Substitutions in a minibinder against an integron gene cassette protein

The target is a protein encoded by an integron gene cassette. Its binding site centres on an exposed strand, with a helix to one side and several loops nearby.

Target sequence: MQADDQVGDGVSAELAAFLRDAGGGRLVKIAPSVCSACDGRVFFVLVDDIEGGAERECSACGSRAFIADSEEFWEDADPRAAGCPCGSEEFEAAIAFSLADDGSVRWVTVGLRCRQDGVLGVYADWKIDYSPTDHLLSMV

Starting minibinder, 63 residues: PGRPLFQMEVEVDGEPYTLRLYEDEYGNPEVEVYDEDGNEVEIKPEELIEYRDALIDFFLRRR

Backbone model:
């Protein structure tokens, strides 16, 4: 049933489809961001759209977490708040990991869906060029 | 076209459309509009033009 496509439960259909299109047919694992403190699924997100990296803040409880390996380089980042054209800063978030043939992560894509009007976007993406990478898959 | 960067679903005169913003090889925004069947259509209704312009303006204001 679900063994041939890695779409995590709780990602809206439109965000998941958008992220698959953004992956260009390559193998991706797509997982929702879910607040580890309160299970909230709506976030404020800081992104560095030049160097990559993202940090999410739960809109319900304020808990913060770095996406993937962002903490490793965040001190040197120039992050900015993600915003929708409508002005909202509240998003559903999902992370797409593009995989090499051996299953290692080679690219991270931060997909956001506006809570207000549903606009979808890639707000940050960056390359992973080291190993091992399995630990990144849970850092969504 | 390249990888989509933003996507907006809108309704004009009761008809659903999808706008997708791409970045071309020169860094310029390109917006394509699709009907509900996935066919690319011309951007003629004034409301669609306004949505396209808003999406382009949003892209340009980021960087």
């Amino acid at each position: 049933m679900q063994a041939d496509d890695q779409v995590g439960d709780g990602v809206s259909a439109e965000l998941a489809a958008f992220l698959r299109d953004a992956g260009g047919g390559r193998l991706v694992k797509i997982a929702p961001s879910v607040c580890s403190a309160c299970d909230g699924r709506v976030f404020f997100v800081l992104v560095d759209d030049i160097e990559g990296g993202a940090e999410r803040e739960c809109s319900a409880c304020g808990s913060r977490a770095f996406i993937a390996d962002s903490e490793e380089f965040w001190e040197d980042a120039d992050p900015r708040a993600a915003g929708c054209p409508c002005g909202s800063e509240e998003f559903e978030a999902a992370i797409a990991f593009s995989l090499a043939d051996d299953g290692s992560v080679r690219w991270v894509t931060v997909g956001l869906r506006c809570r207000q009007d549903g606009v979808l976007g890639v707000y940050a993406d960056w390359k992973i060029d080291y190993s091992p990478t399995d630990h990144l898959l849970s850092m969504v | 076209p390249g990888r989509p960067l933003f996507q907006m679903e809108v309704e004009v005169d009761g008809e659903p459309y999808t706008l997708r913003l791409y970045e071309d090889e020169y860094g310029n925004p390109e917006v394509e509009v699709y009907d509900e069947d996935g066919n690319e259509v011309e951007i003629k209704p004034e409301e669609l033009i306004e949505y396209r312009d808003a999406l382009i303006d949003f892209f340009l204001r980021r960087r």

All structures and outcomes here are computed from models of the complex, and none has been measured.

In the starting model, the binder's first strand pairs with the target strand through backbone hydrogen bonds, from binder L5 to target V122 and from binder Q7 to target L120. Binder P4 rests against F18 and A22 of the target helix. Binder R3, R20 and R62 form salt bridges with target D125, D21 and D49, respectively. Each mutant is made from the best design so far, the template, and compared with it.

Owing to R to D at position 20, the predicted complex weakens greatly. The arginine, on the binder's second strand, lies against target D21 and forms a salt bridge with it. Aspartate keeps no lasting contact with the target. It is much shorter and carries the same charge as D21, so the loss probably reflects both reach and charge. The starting design remains the template.

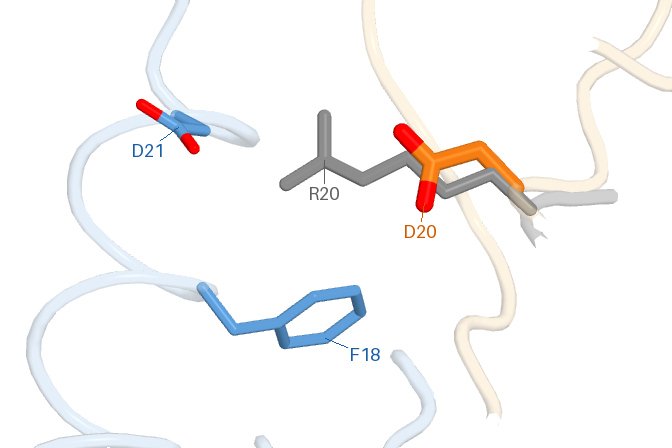
R to D at binder position 20 near target F18 and D21, with the old side chain in gray, the new one in orange and target residues in blue. Only one of the repeated predictions is pictured each time, with dashes for its possible hydrogen bonds; a bond that most other predictions lack is treated as absent in the text.

Following F to Y at position 6, predicted binding is enhanced. Both rings extend from the first strand over target G121 and Y123, where glycine's lack of a side chain leaves room for a flat group. Tyrosine adds a hydroxyl but no new partner, and binder R3 stops touching target A22, so the contacts do not explain the gain. Y6 goes into the template.

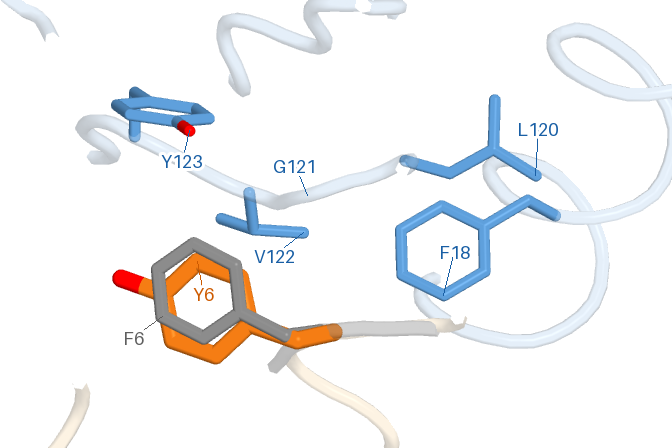
F to Y at binder position 6, with target F18 and L120 through Y123.

R to F at position 62 seems to diminish modelled affinity. In the template this arginine, in the loop ending the binder, lies against target D49 and Y123, forming a salt bridge with the former and a hydrogen bond to the backbone of the latter. Phenylalanine only grazes target D49 and R80. Its ring can supply neither polar interaction and apparently finds little to make up for them. R62 stays.

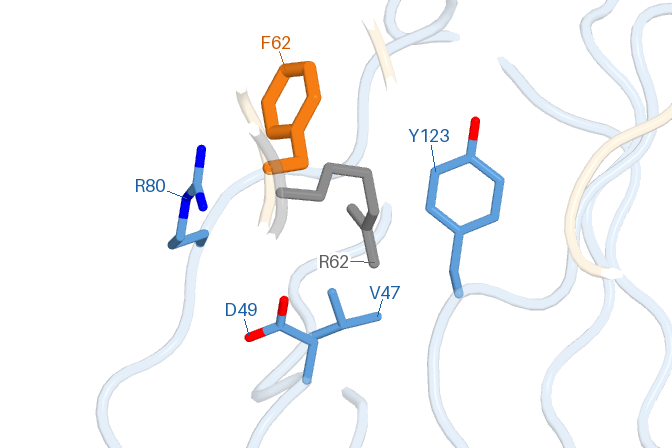
R to F at binder position 62, with target V47, D49, R80 and Y123.

Basically, P to L at position 16 leaves predicted binding about where it was. Neither residue makes a persistent target contact from this spot on the second strand, so the larger hydrophobic side chain presumably has nothing to work on. The template keeps its proline.

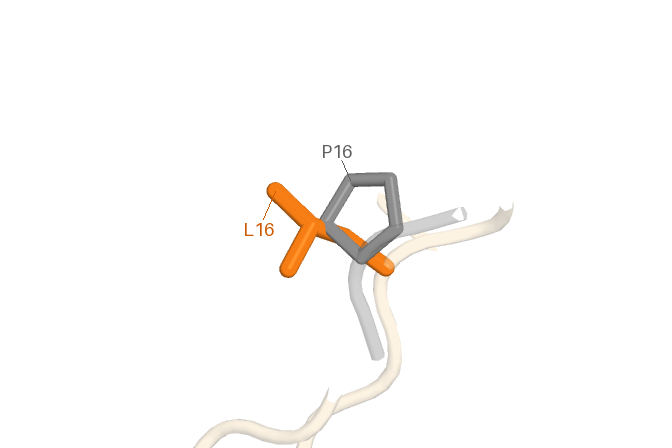
P to L at binder position 16, with no target residue near enough to draw.

With D to N at position 37, the modelled complex holds much as before. This binder loop residue has no stable contact with the target as either the acid or the amide, which fits the lack of response to removing its charge. The substitution is not carried forward.

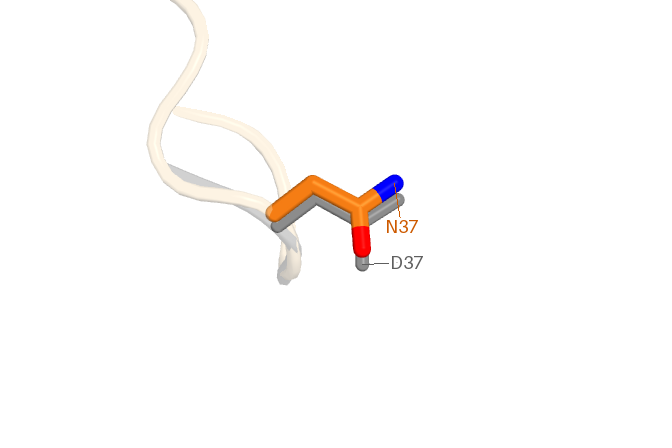
D to N at binder position 37, too far from the target for any of its residues to appear.

Following F to M at position 58, computed binding improves. Phenylalanine, on the binder's helix, covers target G83, C84 and P85, whereas methionine touches only P85. The binder's tail also rearranges. R62 gives up its packing and salt bridge with target D49, and its hydrogen bond moves from the backbone of target Y123 to that of V122. Binder R63 gains a backbone hydrogen bond to target D49 and settles against I50. The flexible methionine may let the tail seat better, outweighing the smaller local contact. M58 joins the template.

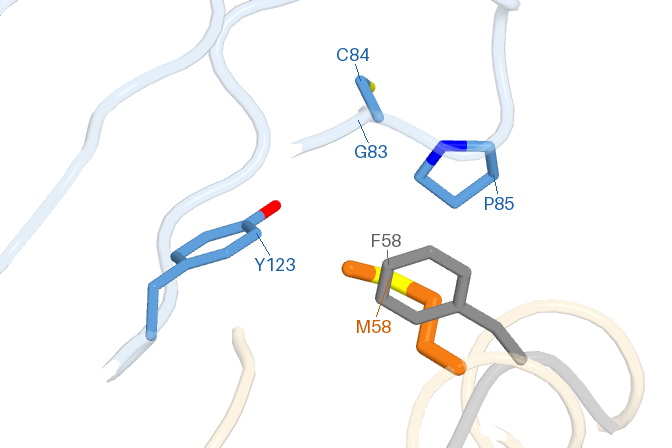
F to M at binder position 58, with target G83, C84, P85 and Y123.

R to K at position 61 seems to leave predicted affinity intact. The arginine, on the binder's helix, just brushes target D49, and lysine brushes D49 and R80. The positive charge is preserved and neither side chain is closely engaged, which probably explains the similar result. The template retains R61.

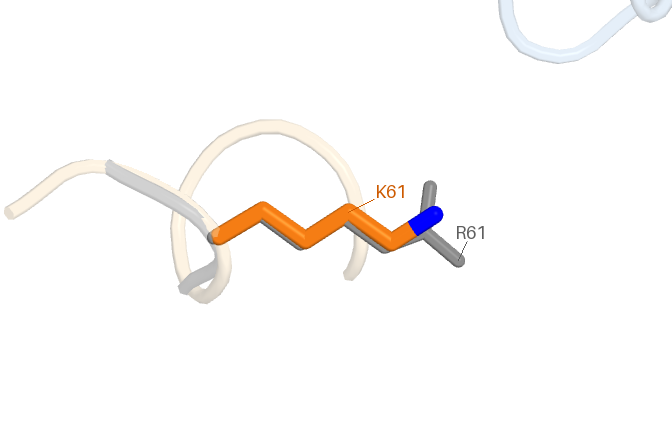
R to K at binder position 61, with no target residue close enough to be shown.

Basically, P to D at position 4 pushes predicted binding sharply downward. In the template, this first-strand proline sits against target D21 and A22. Aspartate keeps only A22, and binder R20 also loses its packing against D21. A carboxylate is likely a poor match for a partly hydrophobic patch that already has an acid beside it. The mutant is set aside.

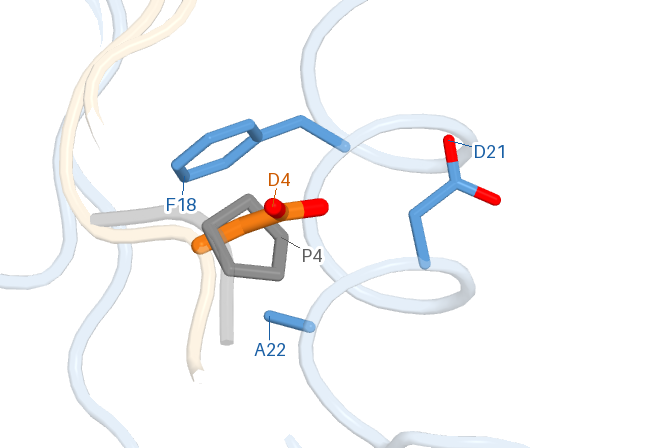
P to D at binder position 4, with target F18, D21 and A22.

Owing to P to L at position 4, the modelled complex strengthens. Leucine keeps the contacts with target D21 and A22 and also reaches F18. Its branched, nonpolar side chain appears to cover this face of the target helix more fully than proline does, without the charge that aspartate brings. L4 becomes part of the template.

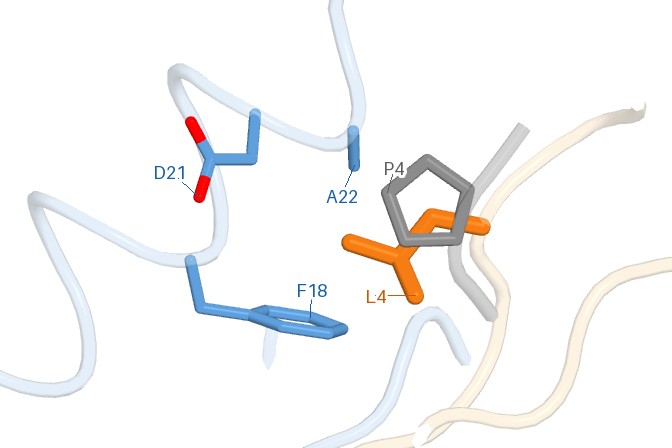
P to L at binder position 4, with target F18, D21 and A22.

Following Q to N at position 7, predicted binding is reduced. Both first-strand residues lie against target F18 and L120 and keep the backbone hydrogen bond with L120. Elsewhere, binder R20 no longer packs against target D21. Shortening the side chain by a methylene may shift the fit against the helix, though the residue's own contacts show no clear cause. Q7 is retained.

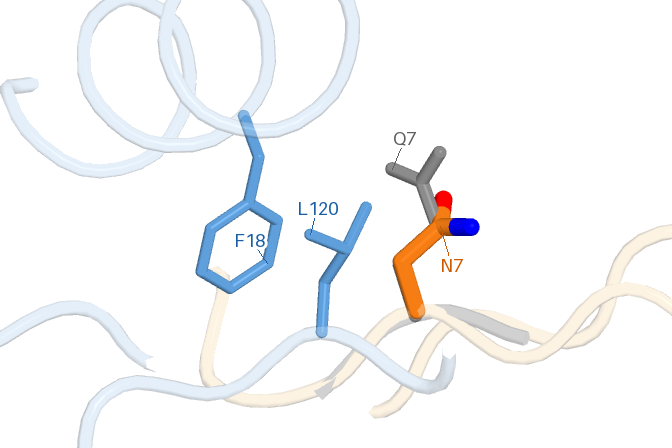
Q to N at binder position 7, with target F18 and L120.

L to N at position 5 seems to diminish computed affinity severely. The backbone hydrogen bond with target V122 survives, while binder R62 gains packing against target D49 and binder R20 loses it against target D21. These shifts hardly account for so large a drop. Asparagine is polar and less inclined to form strands than leucine, so it may unsettle the strand that docks on the target. The template is unchanged.

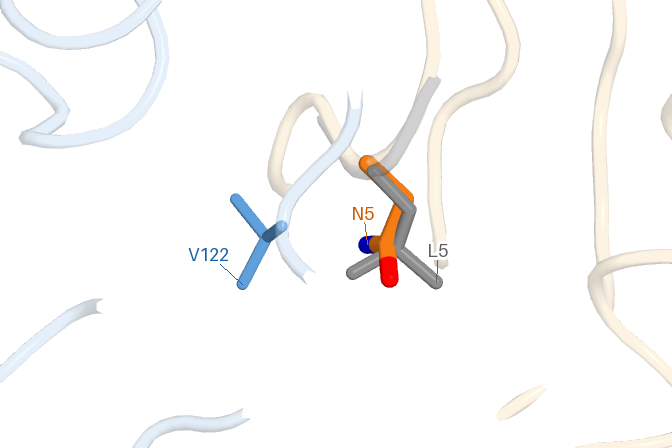
L to N at binder position 5, with target V122.

Basically, L to Y at position 4 drives expected binding far down. Leucine fits closely against target F18, D21 and A22, while tyrosine makes only glancing contact with these and V122. The long, rigid ring probably cannot settle into the space that suits leucine. L4 stays.

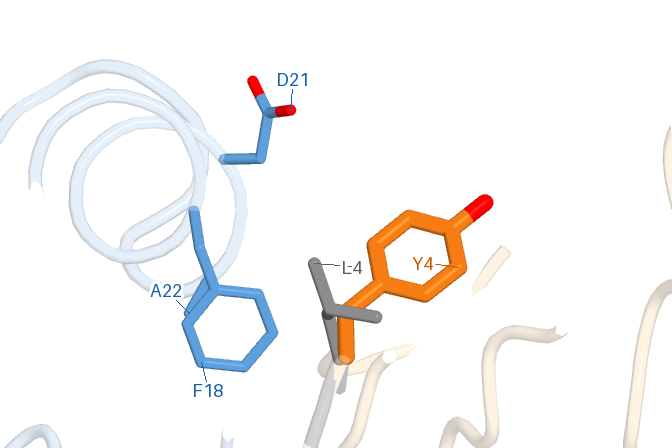
L to Y at binder position 4, with target F18, D21 and A22.

Owing to R to Y at position 63, the predicted complex weakens. The binder's terminal arginine forms salt bridges with target D49 and D78, a hydrogen bond from its own backbone to D49, and another to the backbone of D78. It also lies against target I50 and R80, despite sharing the latter's charge. Tyrosine keeps only the packing against R80. Relief from that repulsion apparently does not repay the lost polar network, and R63 is kept.

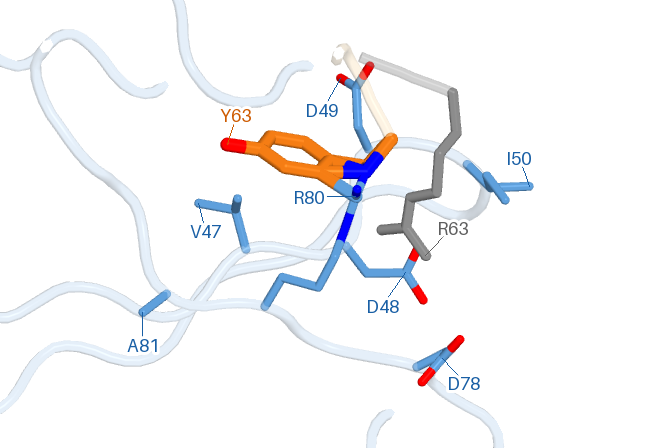
R to Y at binder position 63, with target residues including D49, I50, D78 and R80.

Following R to A at position 63, modelled binding is reduced. Alanine loses the salt bridges and hydrogen bonds and merely skims target R80. Since a large and a small neutral residue both fall short, arginine's charge and hydrogen bonding probably matter more here than bulk alone. The template again keeps R63.

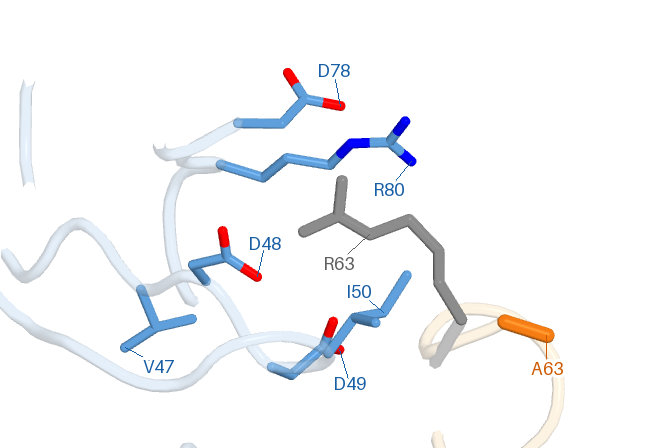
R to A at binder position 63, with target residues including D49, I50, D78 and R80.

L to F at position 5 seems to lower predicted affinity. Phenylalanine preserves the backbone hydrogen bond with target V122 and adds packing against that residue. As with asparagine, however, binder R62 comes to rest against target D49 and binder R20 loses its packing against target D21. Accommodating the ring may displace the binder enough to cost more than the added contact is worth. L5 remains.

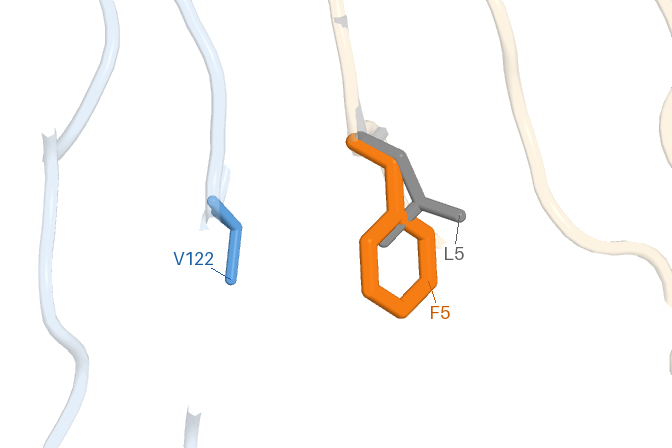
L to F at binder position 5, with target V122.

Basically, L to P at position 5 pushes computed binding steeply downward. The backbone hydrogen bond with target V122 disappears, and the binder takes a different pose, with proline against target G121 and Y123. Proline has no amide hydrogen and restricts the backbone, so it likely disrupts the strand pairing itself. The substitution is not kept.

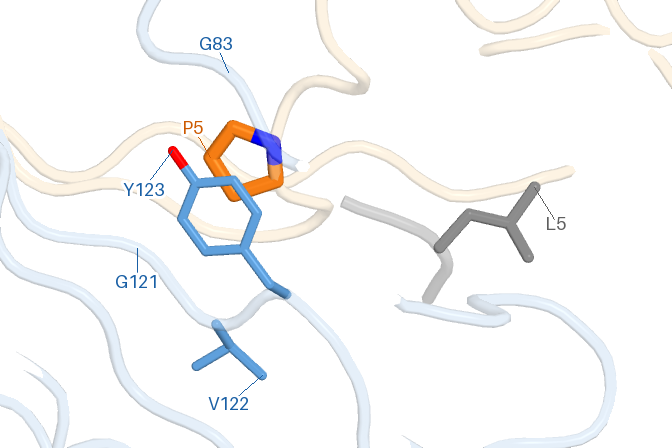
L to P at binder position 5, with the old binder laid onto the new pose and target G83, G121, V122 and Y123 drawn.

The best design overall carries F to Y at position 6, F to M at position 58 and P to L at position 4. It is predicted to bind far better than the starting design, and its interface is modelled with confidence.

Final sequence: PGRLLYQMEVEVDGEPYTLRLYEDEYGNPEVEVYDEDGNEVEIKPEELIEYRDALIDMFLRRR

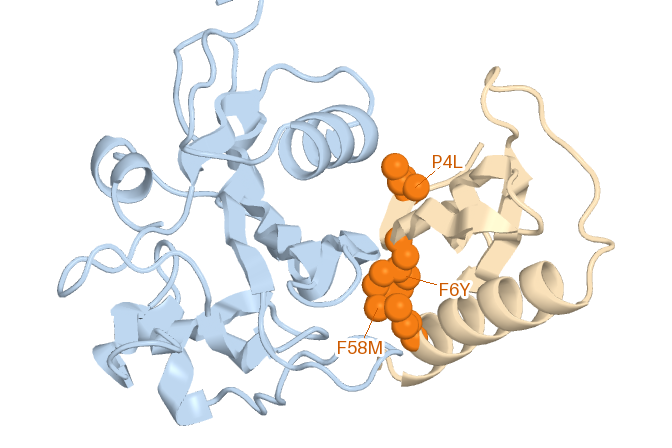
The whole final complex, with the target in pale blue, the binder in pale orange and the side chains that differ from the start as orange spheres.

The predictions favor a binder whose first strand pairs with target V122 and L120 through the backbone at positions 5 and 7. Side chains matter even there, with leucine preferred to asparagine, phenylalanine or proline at 5, and glutamine to asparagine at 7. Binder position 4 does best with a medium-sized aliphatic residue against target F18, D21 and A22, and position 6 with tyrosine over target G121. At binder position 58, methionine against target P85 is preferred to phenylalanine, possibly through its effect on the tail.

Around that strand, the models favor binder arginines at 20 for target D21, at 63 for target D49 and D78, and at 62 for the target backbone, although 62 was tested only before the tail rearranged. Binder R3 and M8 also contact target D125 and V119, respectively, but their importance is untested, while the substitutions at 16, 37 and 61 make little predicted difference. The changes the predictions argue against most strongly are an acid facing target D21, a bulky ring at binder position 4, and a residue poorly suited to a strand at binder position 5.